The starting design is a 65-residue, three-helix minibinder modelled against nitrate reductase from Pandoraea, whose sequence here may represent a single domain.

Target: MHLYQRLPIFVFEIEACENLKYITMAIRFNLDRNGQHLSLADWQRLPYEARETLASCVPGDEDFAARLEEIARTHLGQEVARSVDPAPTAWQDANALPPGLLRQCELADLLPPDVGNWGTLTPFRRYVLAKLSRRDTLNHCFVPAMLEFGLAQTQAEL

Starting design: DKEKLFIEIFTDYVLAMERIASLYENGKITKKRYNELSEIASKSAEKKKKKHGLKSPQTYYAEIQ

All structures are computed, and each verdict reflects a predicted interface score, not a measured affinity.

Binder helix 1 lays I7, F10, V14 and M17 across a largely nonpolar surface formed by target V11, F12, L138, C141, V143 and P144. This row is flanked by binder E3 against target H140 and binder E18 against target E148. On helix 2, K49 forms a salt bridge with target E15. Helix 3 sets Y61 among target E13, A16, C17 and Y22.

## Candidate 1: P57A

P57A is predicted to be neutral. The helix 3 proline rests against target E15, whereas alanine only grazes E15 and A16, suggesting that this packing matters little. The starting sequence remains the working design.

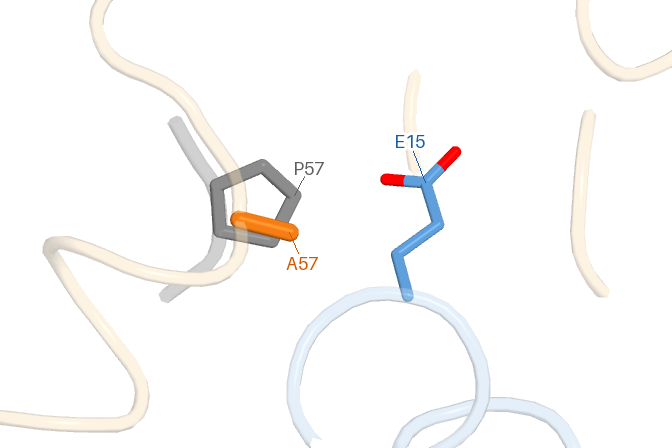
P57A beside target E15, with the old side chain gray, the new one orange and target residues blue. Only one of the repeated predictions is pictured each time, with dashes for its possible hydrogen bonds; the text counts only contacts that most of the models share.

## Candidate 2: Q58Y/Y61A

Q58Y/Y61A is inferior by the score and is dropped. Binder Q58 normally hydrogen-bonds to the backbone of target E15, while binder Y61 combines ring packing with hydrogen bonds to target E13 and the I23 and M25 backbones. The candidate cannot be placed reliably on the target. Losing the Y61 ring is a plausible cause, but neither substitution is tested alone.

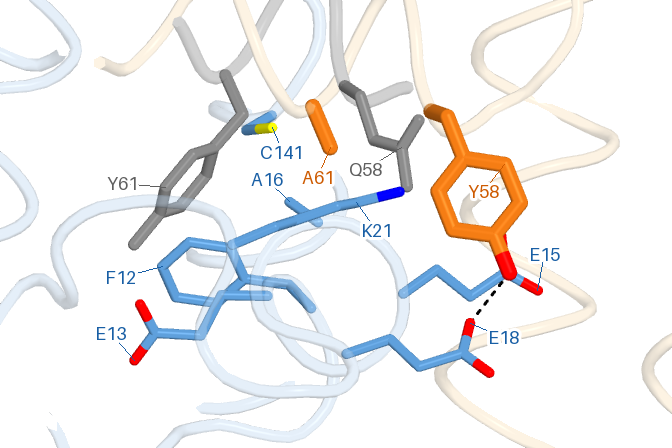
Q58Y/Y61A with target F12, E13, E15, A16 and K21.

## Candidate 3: E18L

E18L is predicted to be strongly beneficial and becomes the working design. The helix 1 glutamate holds a negative charge close to target E148. Leucine still lies against E148 and also reaches target V11. The gain probably comes from relieving repulsion and adding nonpolar contact, even though binder I7, T11 and V14 each lose some packing.

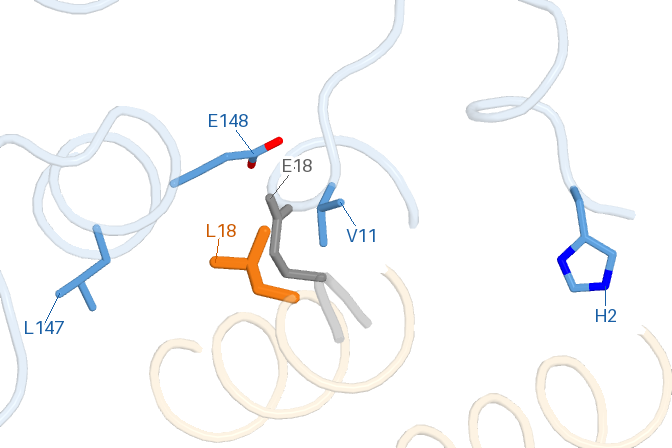
E18L with target H2, V11, L147 and E148.

## Candidate 4: F10H

F10H leaves the score essentially unchanged and is not kept. The helix 1 phenylalanine touches target F12, C141 and P144. Histidine retains P144 and hydrogen-bonds to the F12 backbone, which may compensate for the reduced packing.

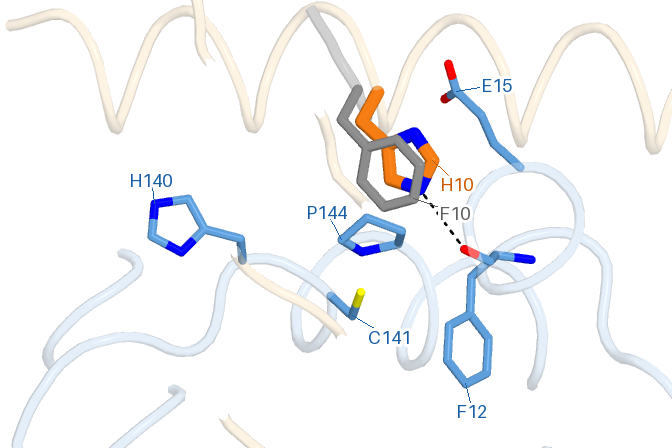
F10H among target F12, H140, C141 and P144.

## Candidate 5: E46A/E63Q

The prediction for E46A/E63Q is neutral, so the working design stands. Alanine removes a helix 2 negative charge near target E15, while binder position 63 makes no lasting contact either way. Removing a like-charge pairing is evidently not always enough to help.

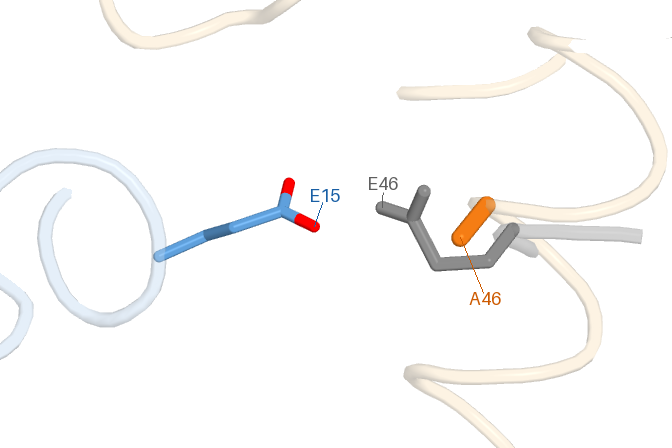
E46A near target E15.

## Candidate 6: I64R

I64R scores level with the working design and is set aside. Near the end of helix 3, arginine gives up isoleucine's packing against target R28. A hydrogen bond to target R134 persists, as it uses the binder's backbone.

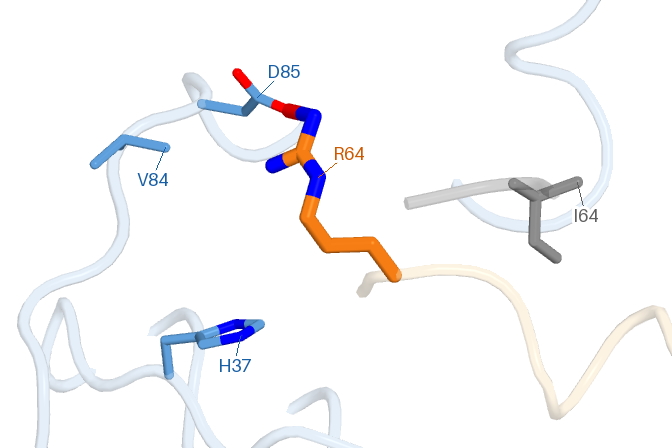
I64R with target H37, V84 and D85, the old binder overlaid on the new pose.

## Candidate 7: E46K/Q65K

E46K/Q65K is predicted to be neutral and is not adopted. Reversing the charge at binder position 46 creates no stable salt bridge with target E15. At the binder's C-terminus, a glancing contact with target R28 gives way to a backbone hydrogen bond to target R134.

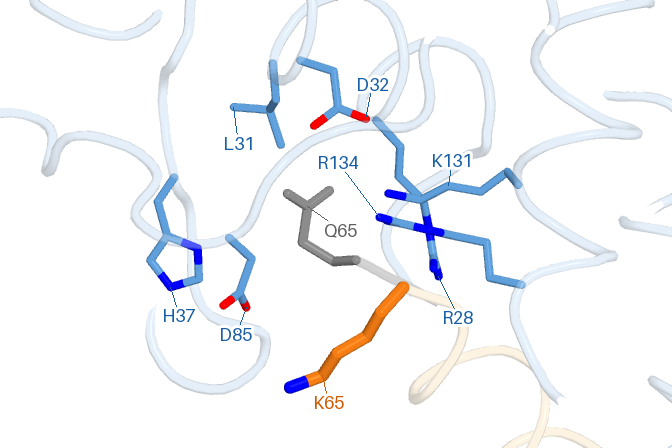
Q65K with target R28, K131 and R134.

## Candidate 8: Y34W/P57R

Y34W/P57R is neither superior nor inferior by the score, and is left behind. On helix 2, tryptophan loses tyrosine's hydrogen bond to target Y4 but lies against both Y4 and Q5. Binder R57 only brushes target E15, despite their opposite charges.

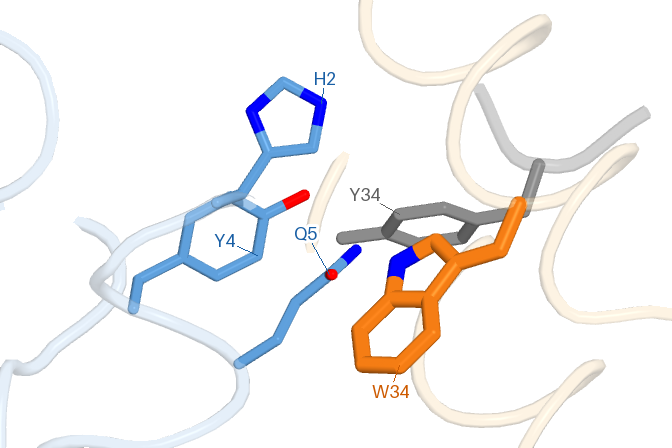
Y34W beside target H2, Y4 and Q5.

## Candidate 9: L18F

L18F is predicted to be strongly deleterious, and leucine stays. Phenylalanine keeps contact with target E148 but loses target V11. Since both side chains are uncharged, removing glutamate's charge seems to be only part of leucine's advantage. Its smaller, branched shape probably fits where a rigid ring does not.

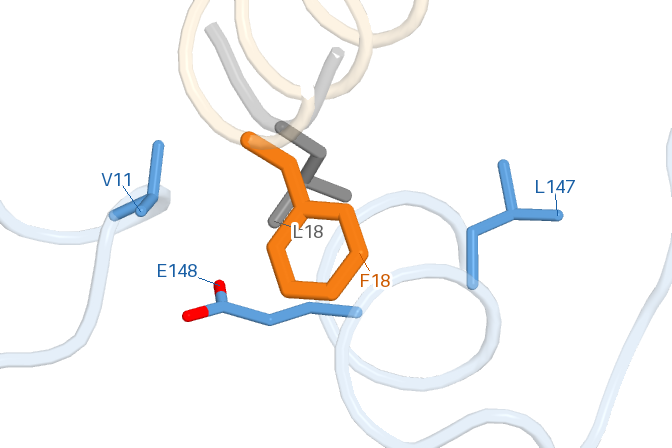
L18F with target V11, L147 and E148.

## Candidate 10: E3D/K49R

E3D/K49R is far superior by the score, and both substitutions enter the working design. Binder D3 keeps the hydrogen bond and packing with target H140, and binder R49 keeps the salt bridge with target E15. Elsewhere, binder K4 gains a salt bridge to target D109, binder I7 regains target V143, and binder E46 no longer sits close to target E15.

The shorter aspartate may draw helix 1 closer, and arginine's broad charged group may engage the carboxylate better. The contribution of each cannot be separated.

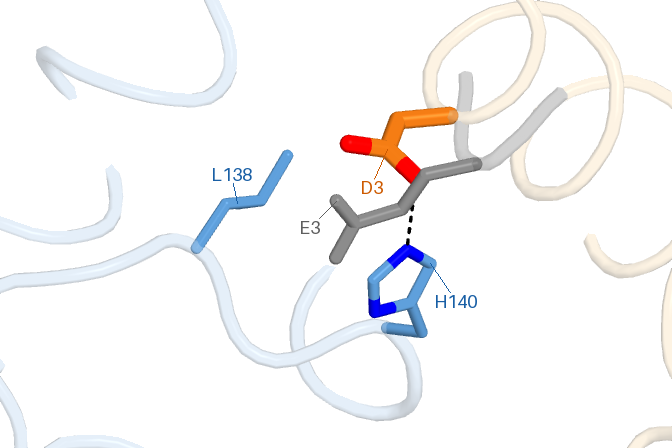
E3D beside target L138 and H140.

## Candidate 11: T11S

T11S is predicted to be beneficial and is carried forward. In the current model, the helix 1 threonine leans on target L147, while serine only skims target V143, P144 and L147. The contacts do not explain the gain, though losing a methyl group might ease a tight fit.

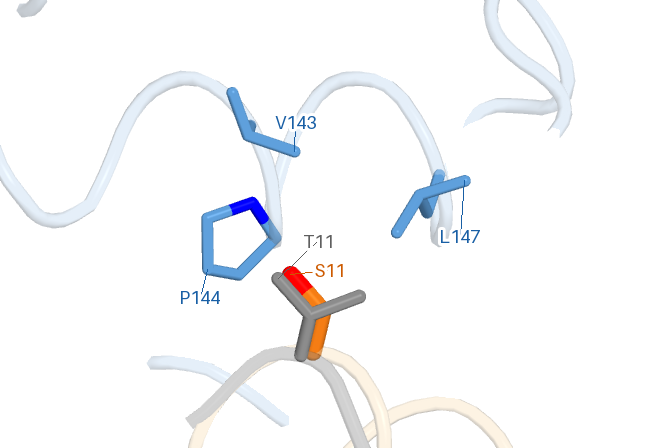
T11S facing target V143, P144 and L147.

## Candidate 12: I64Y

By the score, I64Y is neutral, so isoleucine remains. In this model it touches target L132 and C141. Tyrosine instead lies against target R135 and N139 and hydrogen-bonds to the L138 backbone, apparently an even exchange.

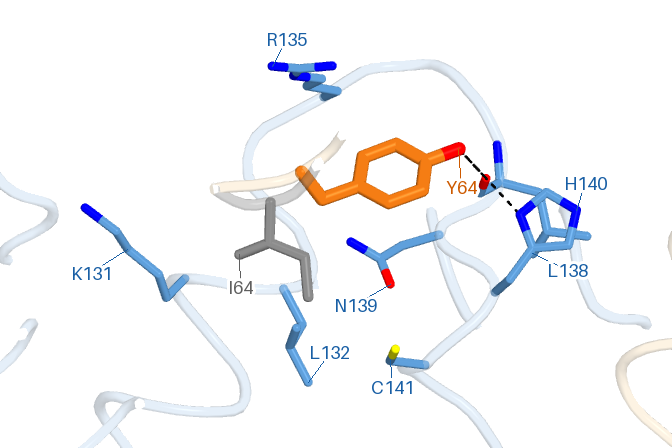
I64Y with target L132, R135, L138, N139 and C141.

## Candidate 13: M17L/Q58E

M17L/Q58E makes no appreciable difference to the score and is not retained. Leucine preserves methionine's nonpolar contact with target V11. Binder E58 gains a salt bridge to target K21 but loses the hydrogen bond to the backbone of target E15, consistent with glutamate lacking glutamine's amide donor.

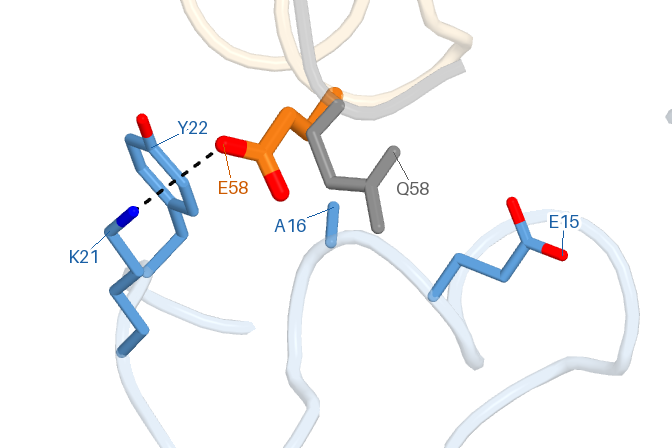
Q58E with target E15, A16, K21 and Y22.

## Candidate 14: Y13F/Y34L

Y13F/Y34L is predicted to be neutral, and both tyrosines stay. On helix 1, F13 rests against target E15 as tyrosine does, suggesting that the hydroxyl is dispensable. Binder position 34 has only marginal contact around target Q5 with either side chain.

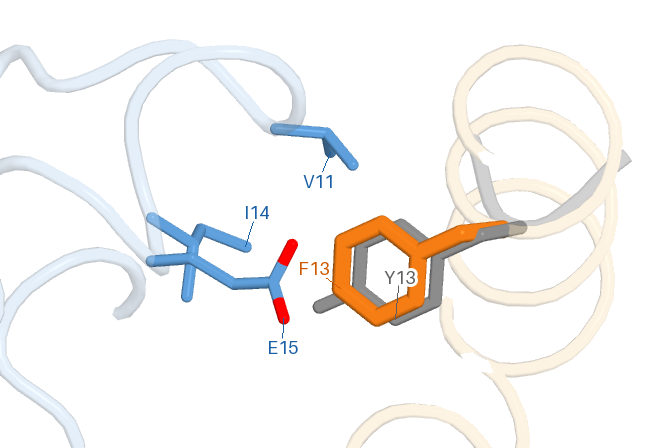
Y13F near target V11, I14 and E15.

## Candidate 15: M17I/K31R

M17I/K31R roughly ties with the working design and does not replace it. Isoleucine maintains the contact with target V11, which seems to accept several aliphatic shapes at binder position 17. On helix 2, arginine trades lysine's faint contact with target H2 for a hydrogen bond to target Q5.

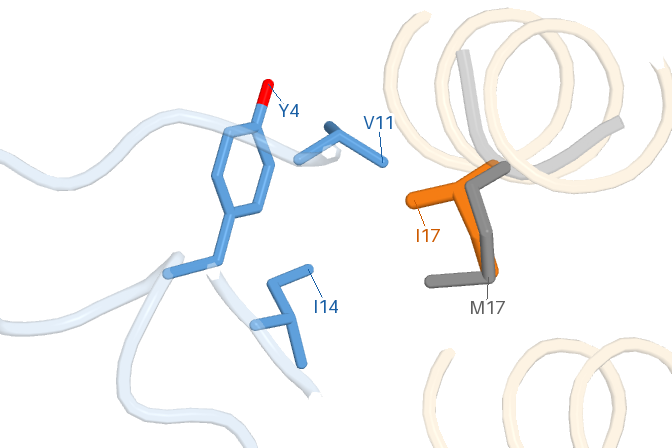
M17I beside target Y4, V11 and I14.

## Candidate 16: K51E/Q58E

K51E/Q58E comes out neutral in the prediction and is passed over. Binder position 51 has no consistent target partner. Binder E58 again swaps the bond to the target E15 backbone for a salt bridge with target K21, here adding a hydrogen bond to target Y22. Neither pairing that includes Q58E shows a net benefit.

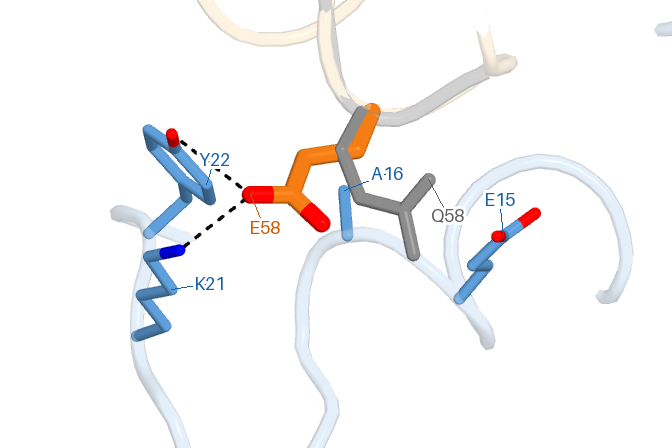
Q58E among target E15, A16, K21 and Y22.

## Candidate 17: V14N/Y60M

V14N/Y60M is far inferior by the score and is discarded. Binder V14 sits against nonpolar target V11 and F12. Asparagine hydrogen-bonds to the F12 backbone but loses V11, while binder M60 preserves tyrosine's contact with target H140. Binder M17 also loses target V11, and the R49 salt bridge to target E15 disappears. A polar amide in the hydrophobic patch is the likelier cause, although Y60M may contribute.

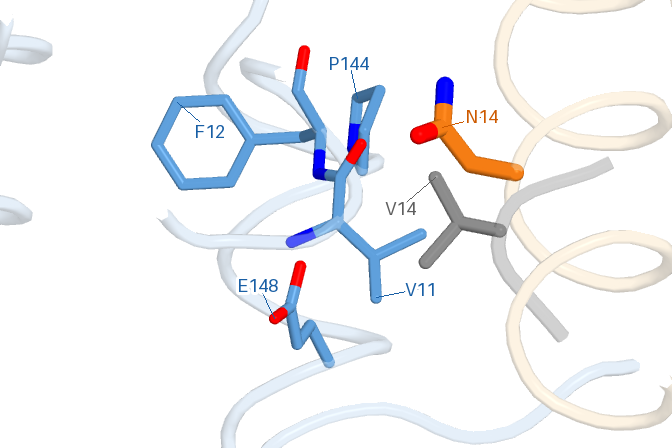
V14N with target V11, F12, P144 and E148.

## Candidate 18: Q65T

The predicted effect of Q65T is neutral, and glutamine is kept. The terminal glutamine hydrogen-bonds to target R28 and the I23 backbone, whereas threonine bonds to target R135 and, through its own backbone, to K131 and R134. The binder's tail appears to have several comparable resting places.

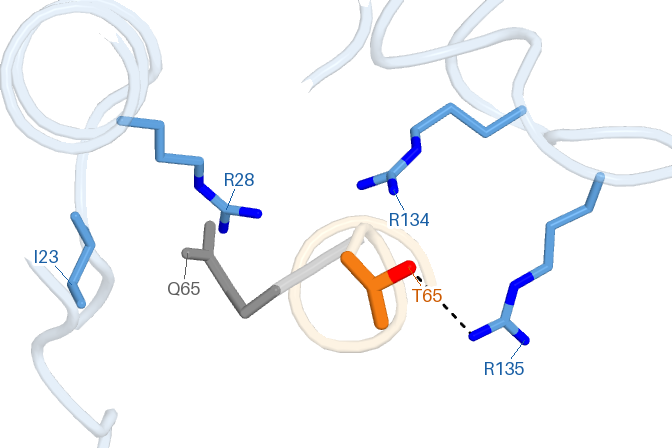
Q65T with target I23, R28, R134 and R135.

## Candidate 19: L15W/S42N

L15W/S42N is predicted to be deleterious and is not carried forward. On helix 1, tryptophan contacts target L147 as leucine does. On helix 2, asparagine loses serine's hydrogen bond to target E15. The lost bond, the added bulk or both could be responsible.

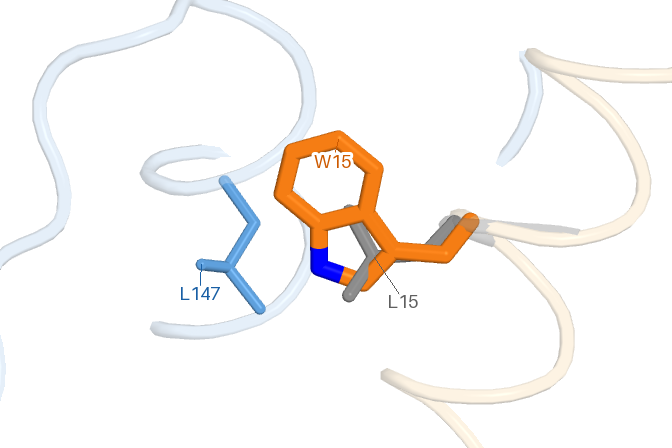
L15W beside target L147.

## The resulting design and the target's preferences

The best design carries E3D/T11S/E18L/K49R. It is far superior to the start by the score, and its interface is predicted with confidence.

Final design: DKDKLFIEIFSDYVLAMLRIASLYENGKITKKRYNELSEIASKSAEKKRKKHGLKSPQTYYAEIQ

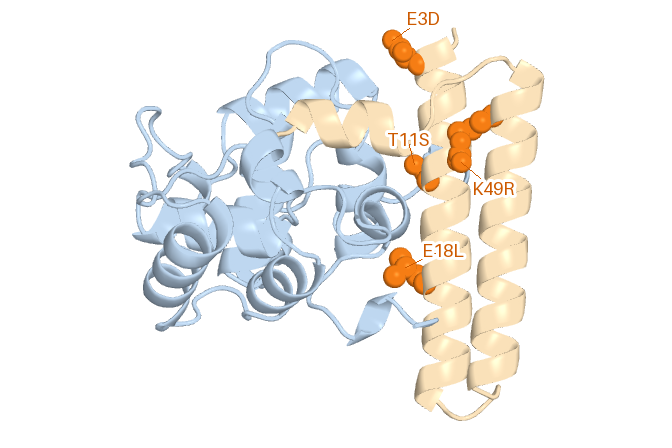
The final complex, with the target pale blue, the binder pale orange and side chains that differ from the start as orange spheres.

The predictions favor a mostly nonpolar helix 1 face, with binder I7, F10, V14, M17 and L18 covering the patch around target V11, F12, V143 and P144. The clearest preference is leucine at position 18, over both glutamate and phenylalanine. Serine is preferred to threonine at 11, while 10 tolerates histidine and 17 accepts other aliphatic residues.

Around that face, they favor binder D3 at target H140 together with binder R49 at target E15. They also support retaining the small hydroxyl side chain of binder S42 and the hydrogen-bonding aromatic Y61, though all this evidence comes from paired substitutions. Binder positions 34, 46, 57, 64 and 65 tolerate the replacements tried without gaining from them.

The predictions argue against an acid or an aromatic ring at binder position 18. Less certainly, they disfavor a polar residue at 14, loss of the ring at 61, and added bulk at 15 and 42 together.